Substitutions in a minibinder against the TnpV protein

The target is the TnpV protein from the Terrabacteria group.

Target sequence: MKEGNKKGTINKYGMLRLDYLKAHKKALYTTLLMKDELNNHLVSVSKNAENLLNNLMESYKKSDEKLSEKSKETNQIEWAKIMNNYKITAEEIILNELIYTENV

Starting binder sequence: SNIEFAQGALDEAEEVLRETQASDPFKDRFRGLMRFHRSIKRNYDRMSAAERLAKAVELGEKNLQLIKDAEAAAAQ

Computed backbone of the complex, before any changes:
Amino acid sequence: MKEGNKKGTINKYGMLRLDYLKAHKKALYTTLLMKDELNNHLVSVSKNAENLLNNLMESYKKSDEKLSEKSKETNQIEWAKIMNNYKITAEEIILNELIYTENV
Amino acid sequence: SNIEFAQGALDEAEEVLRETQASDPFKDRFRGLMRFHRSIKRNYDRMSAAERLAKAVELGEKNLQLIKDAEAAAAQ
Repeated sequence: MKEGNKKGTINKYGMLRLDYLKAHKKALYTTLLMKDELNNHLVSVSKNAENLLNNLMESYKKSDEKLSEKSKETNQIEWAKIMNNYKITAEEIILNELIYTENV
Repeated sequence: SNIEFAQGALDEAEEVLRETQASDPFKDRFRGLMRFHRSIKRNYDRMSAAERLAKAVELGEKNLQLIKDAEAAAAQ
């Protein structure tokens, strides 16, 4: 399997990066493809995006008492709403920093 | 094919130069890339697969560097 040569997997963020490159960064896309570096790039973006999401969400949980385990147990609906709002914020950061960028 | 991808990348570079109001040195570099692309196309059928790939990669890397340099200059 061709993917067996590359370490890691391509998650939803990697697929978004691919779509972005093909649509808006053709010079970068074709150069990575010709150099056989595209898969490695997408795996790297996937890993970096997942790590950033996890780090941001952990930071939000530490800084906001409404996201404590106690709050989750006593007010699950509100906890979930606040978590979702933070996730939306984190994903906007990921898109701007890792996905919709000219940088490799 | 690799050389077919090059026209799209050159079109992107041209658009970037226009959007950044690039100075004459950037335009000269772009014209050089256009000449290089035409030379590759002219000689394509007598090139080996390795030569085709090497030339396509060289063109792609120079094109990408031009885009990066033009955008960096506009941001200053």

Every structure and outcome here is a computed prediction, not a laboratory measurement.

1. Is the binder mutant E12->V affinity-enhancing, affinity-reducing or neutral? Result: Strongly affinity-reducing, as predicted against the starting design, which remains the incumbent. In the binder's first helix, E12 rests against target K25 and hydrogen-bonds to the backbone of target K26 and A27. Valine's side chain cannot make those bonds, which may be why the mutant has no reliable placement on the target.

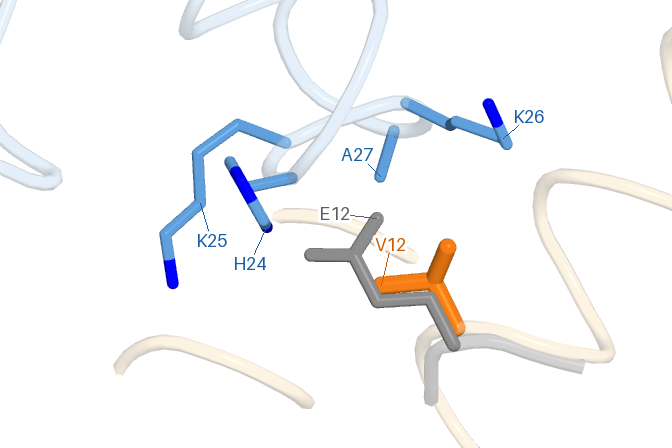
E12->V is laid onto the incumbent's pose, with the old side chain gray, the new one orange and target H24, K25, K26 and A27 blue. Only one of the repeated predictions is pictured each time, with dashes for its possible hydrogen bonds; the description keeps to bonds found in a majority of the models.

2. Would V57->N be a step backward for this binder? Result: Yes, predicted binding worsens greatly. V57, in the binder's third helix, lies against target M34 and K35. The mutant's position is uncertain, but polar asparagine probably suits methionine and the hydrocarbon stem of lysine poorly.

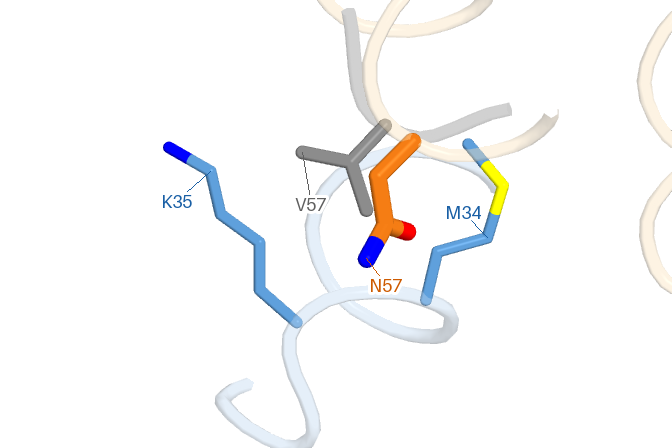
V57->N is shown beside target M34 and K35.

3. What's the verdict on L53->F together with L64->H? Result: Unfavourable, with much weaker predicted binding. Along the incumbent's third helix, L53 touches target M34, while L64 covers target A27 and L28. No dependable complex emerges for the mutant. Extra bulk at 53 or polarity at 64 could be responsible, and the pair does not tell us which.

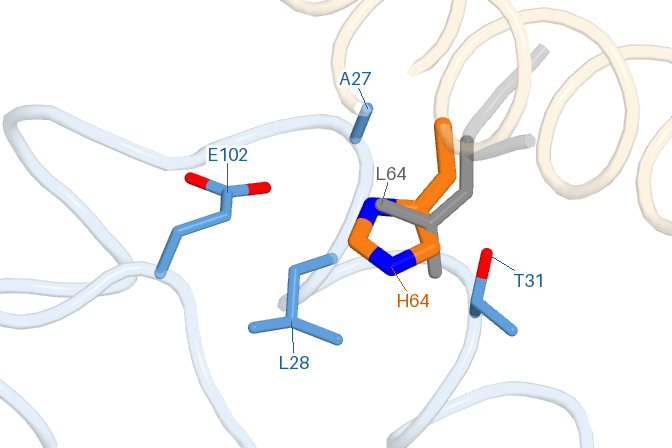
L64->H appears with target A27, L28, T31 and E102.

4. Is the effect of E12->Y on affinity enhancing, neutral or detrimental? Result: Severely detrimental in the prediction. Tyrosine replaces the carboxylate that bonds to the backbone of target K26 and A27, and the binding geometry becomes uncertain. A large ring with a hydroxyl apparently stands in for glutamate no more successfully than valine does.

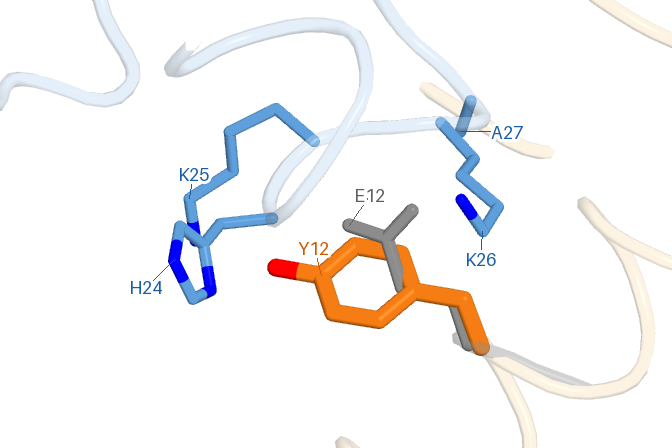
E12->Y is overlaid on the incumbent's pose near target H24, K25, K26 and A27.

5. Suppose A9->V and E71->H are introduced. Is binding predicted to drop? Result: Yes, it is predicted to drop. Binder A9, in the first helix, sits against target A27, and binder E71, in the third, lies near the similarly charged target E102. The mutant cannot be placed with confidence. Crowding at 9 might outweigh any relief of repulsion at 71, but neither substitution is tested alone.

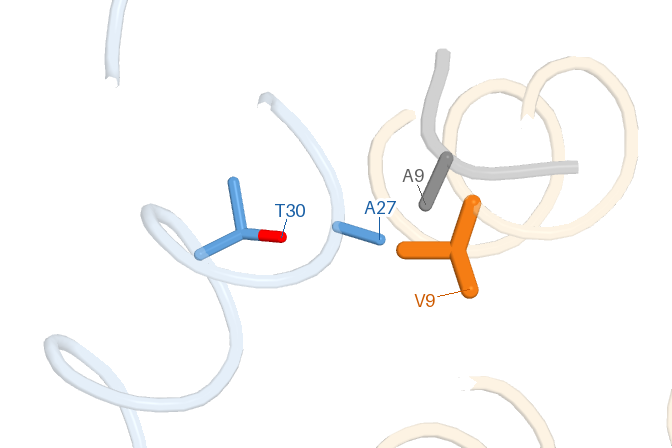
A9->V is drawn with target A27 and T30.

6. How would you classify A56->F: affinity-enhancing, affinity-reducing or neutral? Result: Predicted to be affinity-enhancing, so this mutant becomes the incumbent. Alanine at this third-helix position only grazes target M34, whereas phenylalanine packs against it. The gain plausibly comes from covering more of that hydrophobic side chain.

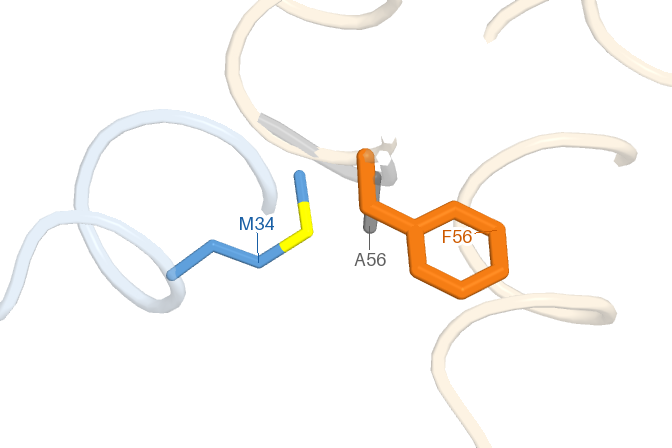
A56->F is shown next to target M34.

7. Would F5->V set the new incumbent back? Result: Yes, modelled binding worsens. In the binder's first helix, F5 reaches target T30 and L33. Valine keeps T30 but loses L33, and with no new contact in exchange, the reduced packing is a likely cause.

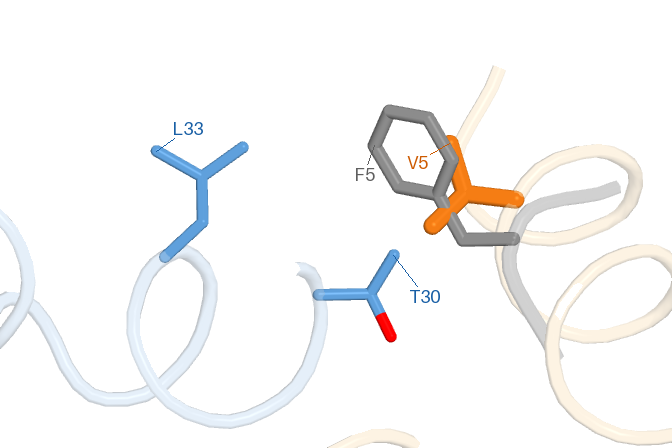
F5->V appears beside target T30 and L33.

8. What's the verdict on F5->V combined with L53->K? Result: Favourable: predicted binding improves, and both substitutions join F56 in the incumbent. Binder K53 trades leucine's contact with target M34 for a salt bridge to D36, in a target loop. Binder V5 now nestles against target Y29, T30 and M34. Elsewhere, binder A9 gains packing with target T30 and binder E12 with target K26, while binder E61 loses its packing with target K35. Since F5->V alone does harm, L53->K makes the difference in this background, probably through the new charge pair.

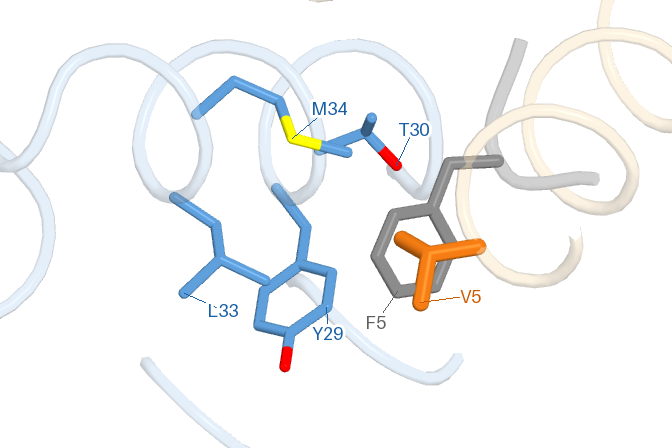
F5->V is drawn among target Y29, T30, L33 and M34.

9. Is E12->T enhancing, neutral or detrimental at the interface? Result: Detrimental to computed affinity. Threonine touches target A27 but gives up glutamate's packing with target K25 and K26 and its bond to the K26 backbone. Binder A9 loses target A27 and T30, and binder V57 loses target M34, although binder A6 and L64 pick up target M34 and T31, respectively. As with valine and tyrosine, glutamate's reach and carboxylate seem to be missed.

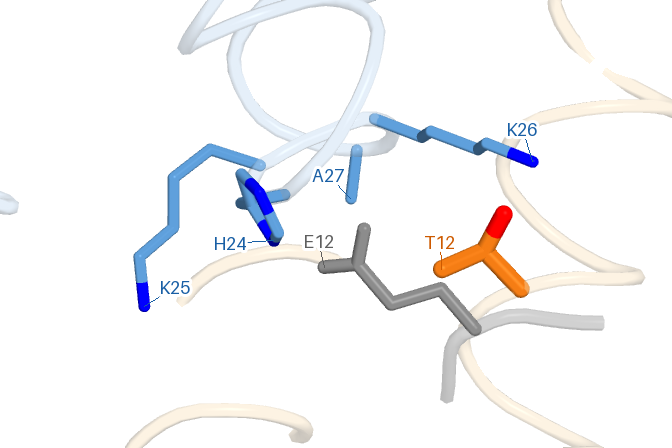
E12->T is shown with target H24, K25, K26 and A27.

10. Assume V5->A and F56->W are made together. Is binding expected to fall? Result: No, it is expected to stay about level, and the incumbent stands. Binder A5 merely brushes target T30, giving up valine's broader packing, while W56 keeps the contact with target M34. Binder L64 gains target T31, and binder A9 and E12 lose packing with target T30 and K26, respectively. The substitutions may offset each other, or each may matter little.

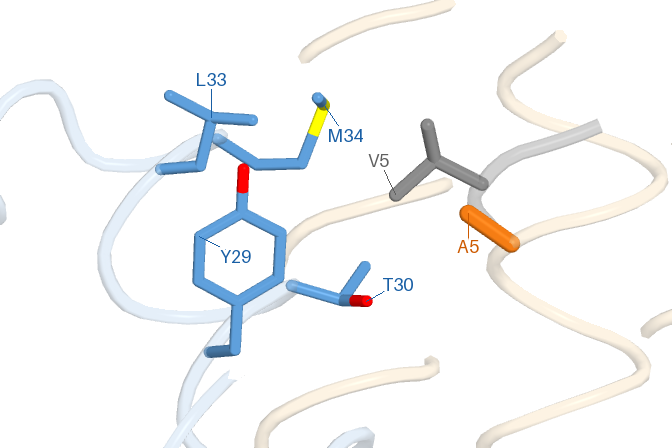
V5->A appears with target Y29, T30, L33 and M34.

11. Where does A9->L belong: affinity-enhancing, affinity-reducing or neutral? Result: Predicted to be sharply affinity-reducing. Binder A9 fits against target A27 and T30, and with leucine there the complex has no trustworthy arrangement. The space is probably too tight for a larger side chain, which also fits the mutant containing A9->V.

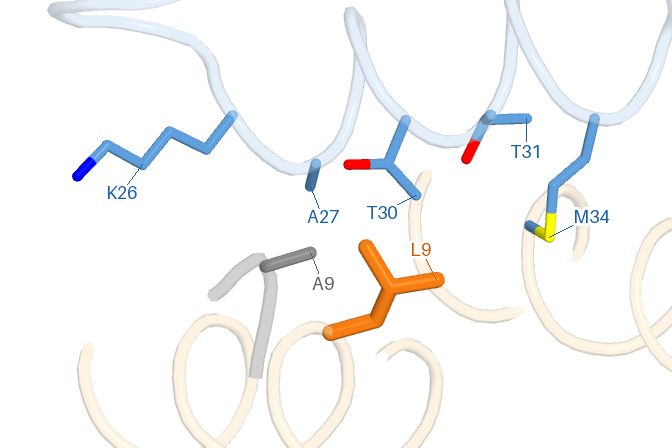
A9->L is drawn near target K26, A27, T30, T31 and M34.

12. Would E61->R be a step backward? Result: Yes, predicted binding weakens. E61, in the binder's third helix, forms a salt bridge with target K35, whereas arginine only skims target T31. Reversing the charge removes that attraction, and a new contact between binder A9 and target K26 apparently cannot compensate.

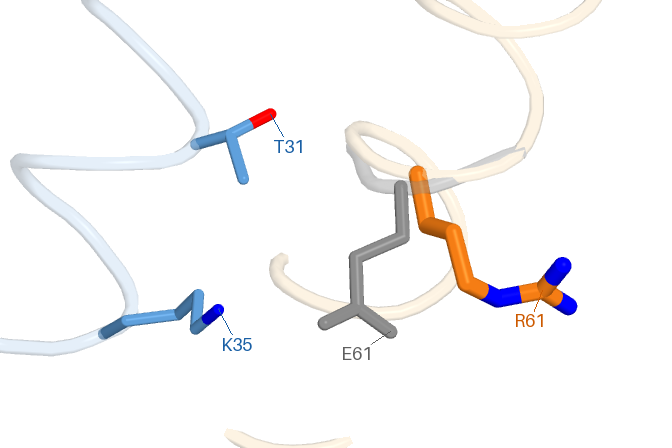
E61->R is shown beside target T31 and K35.

13. What's the verdict on F56->L? Result: Neutral. Predicted binding is essentially unchanged, and the incumbent keeps F56. Leucine rests on target M34 just as phenylalanine does, suggesting that hydrophobic reach matters here more than an aromatic ring.

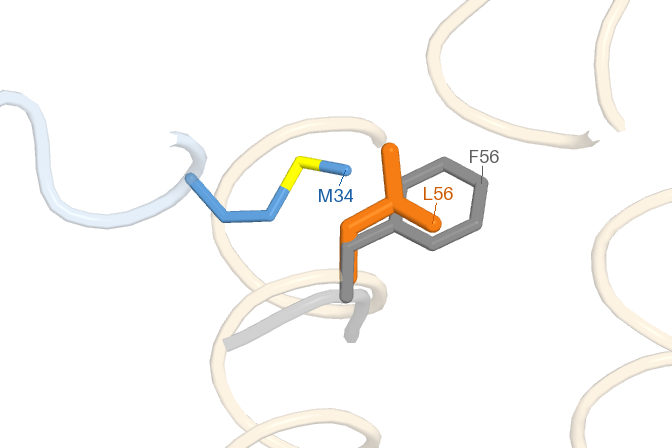
F56->L appears next to target M34.

14. How does K53->W affect affinity: is it enhancing, neutral or detrimental? Result: Highly detrimental, as modelled. Tryptophan cannot reproduce lysine's salt bridge with target D36, and where the mutant would sit is unclear. Uncharged leucine is tolerated here in earlier designs, so bulk may add to the damage, consistent with the mutant containing L53->F.

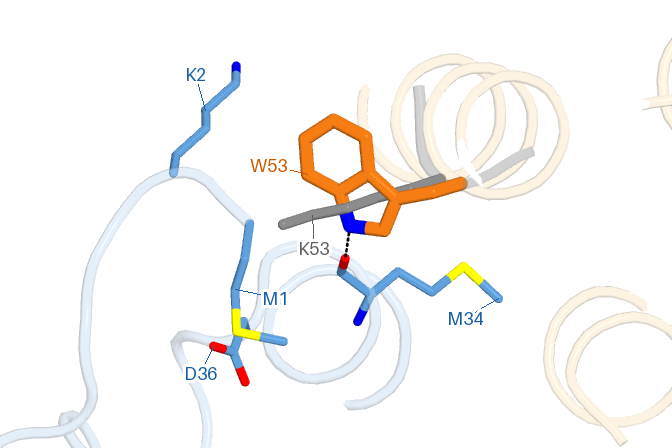
K53->W is drawn with target M1, K2, M34 and D36.

15. If Q21->G is introduced, is binding predicted to drop? Result: No, it is predicted to stay roughly level, and the incumbent is retained. Position 21 lies in a binder loop, where neither residue makes a lasting contact with the target. Binder K53 gains packing against target K35, without evident benefit.

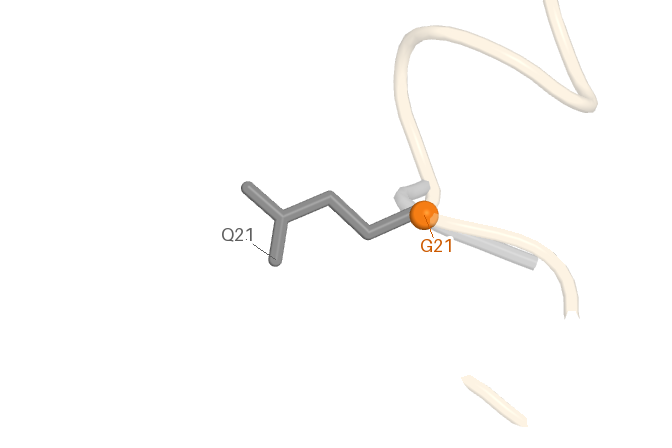
Q21->G is shown with no target residue near enough to draw.

16. Is the G60->A mutant affinity-enhancing, affinity-reducing or neutral? Result: Affinity-enhancing in the prediction, making it the incumbent. In the binder's third helix, alanine keeps glycine's backbone hydrogen bond to target T31 and adds packing against target T30 and T31. Binder E61 and L64 also gain packing with target K35 and T31, respectively. The methyl group probably fills a small gap and may steady the helix too.

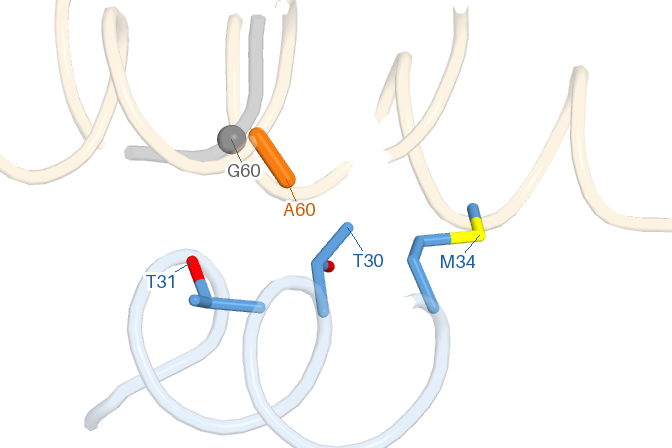
G60->A appears with target T30, T31 and M34.

The best design overall carries F5->V, L53->K, A56->F and G60->A. It is predicted to bind far better than the start, with a confidently modelled interface.

Final binder sequence: SNIEVAQGALDEAEEVLRETQASDPFKDRFRGLMRFHRSIKRNYDRMSAAERKAKFVELAEKNLQLIKDAEAAAAQ

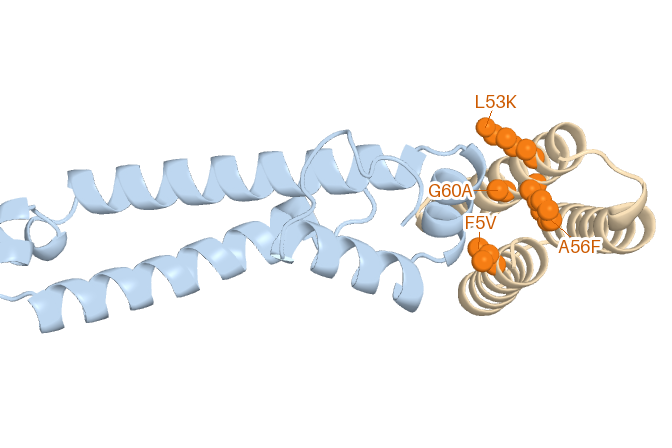
The whole final complex shows the target in pale blue and the binder in pale orange, with side chains that differ from the start as orange spheres.

What, then, does this target want from a binder? The predictions favour first and third helices that cover the target from K25 to D36. They prefer small side chains at the close approaches: alanine at binder 9, against target A27 and T30, and at binder 60, against target T30 and T31. Around these they favour hydrophobic packing, with phenylalanine or leucine at binder 56 and valine at 57 on target M34. Binder L64 covers target A27, L28 and T31, though it is never varied alone, and valine at binder 5 is favoured only alongside K53.

Among charged residues, the predictions favour binder E12 for the backbone of target K26 and A27, binder K53 for target D36, and binder E61 for target K35. They argue against replacing E12, enlarging position 9, putting a bulky aromatic at 53, making 57 polar or reversing the charge at 61.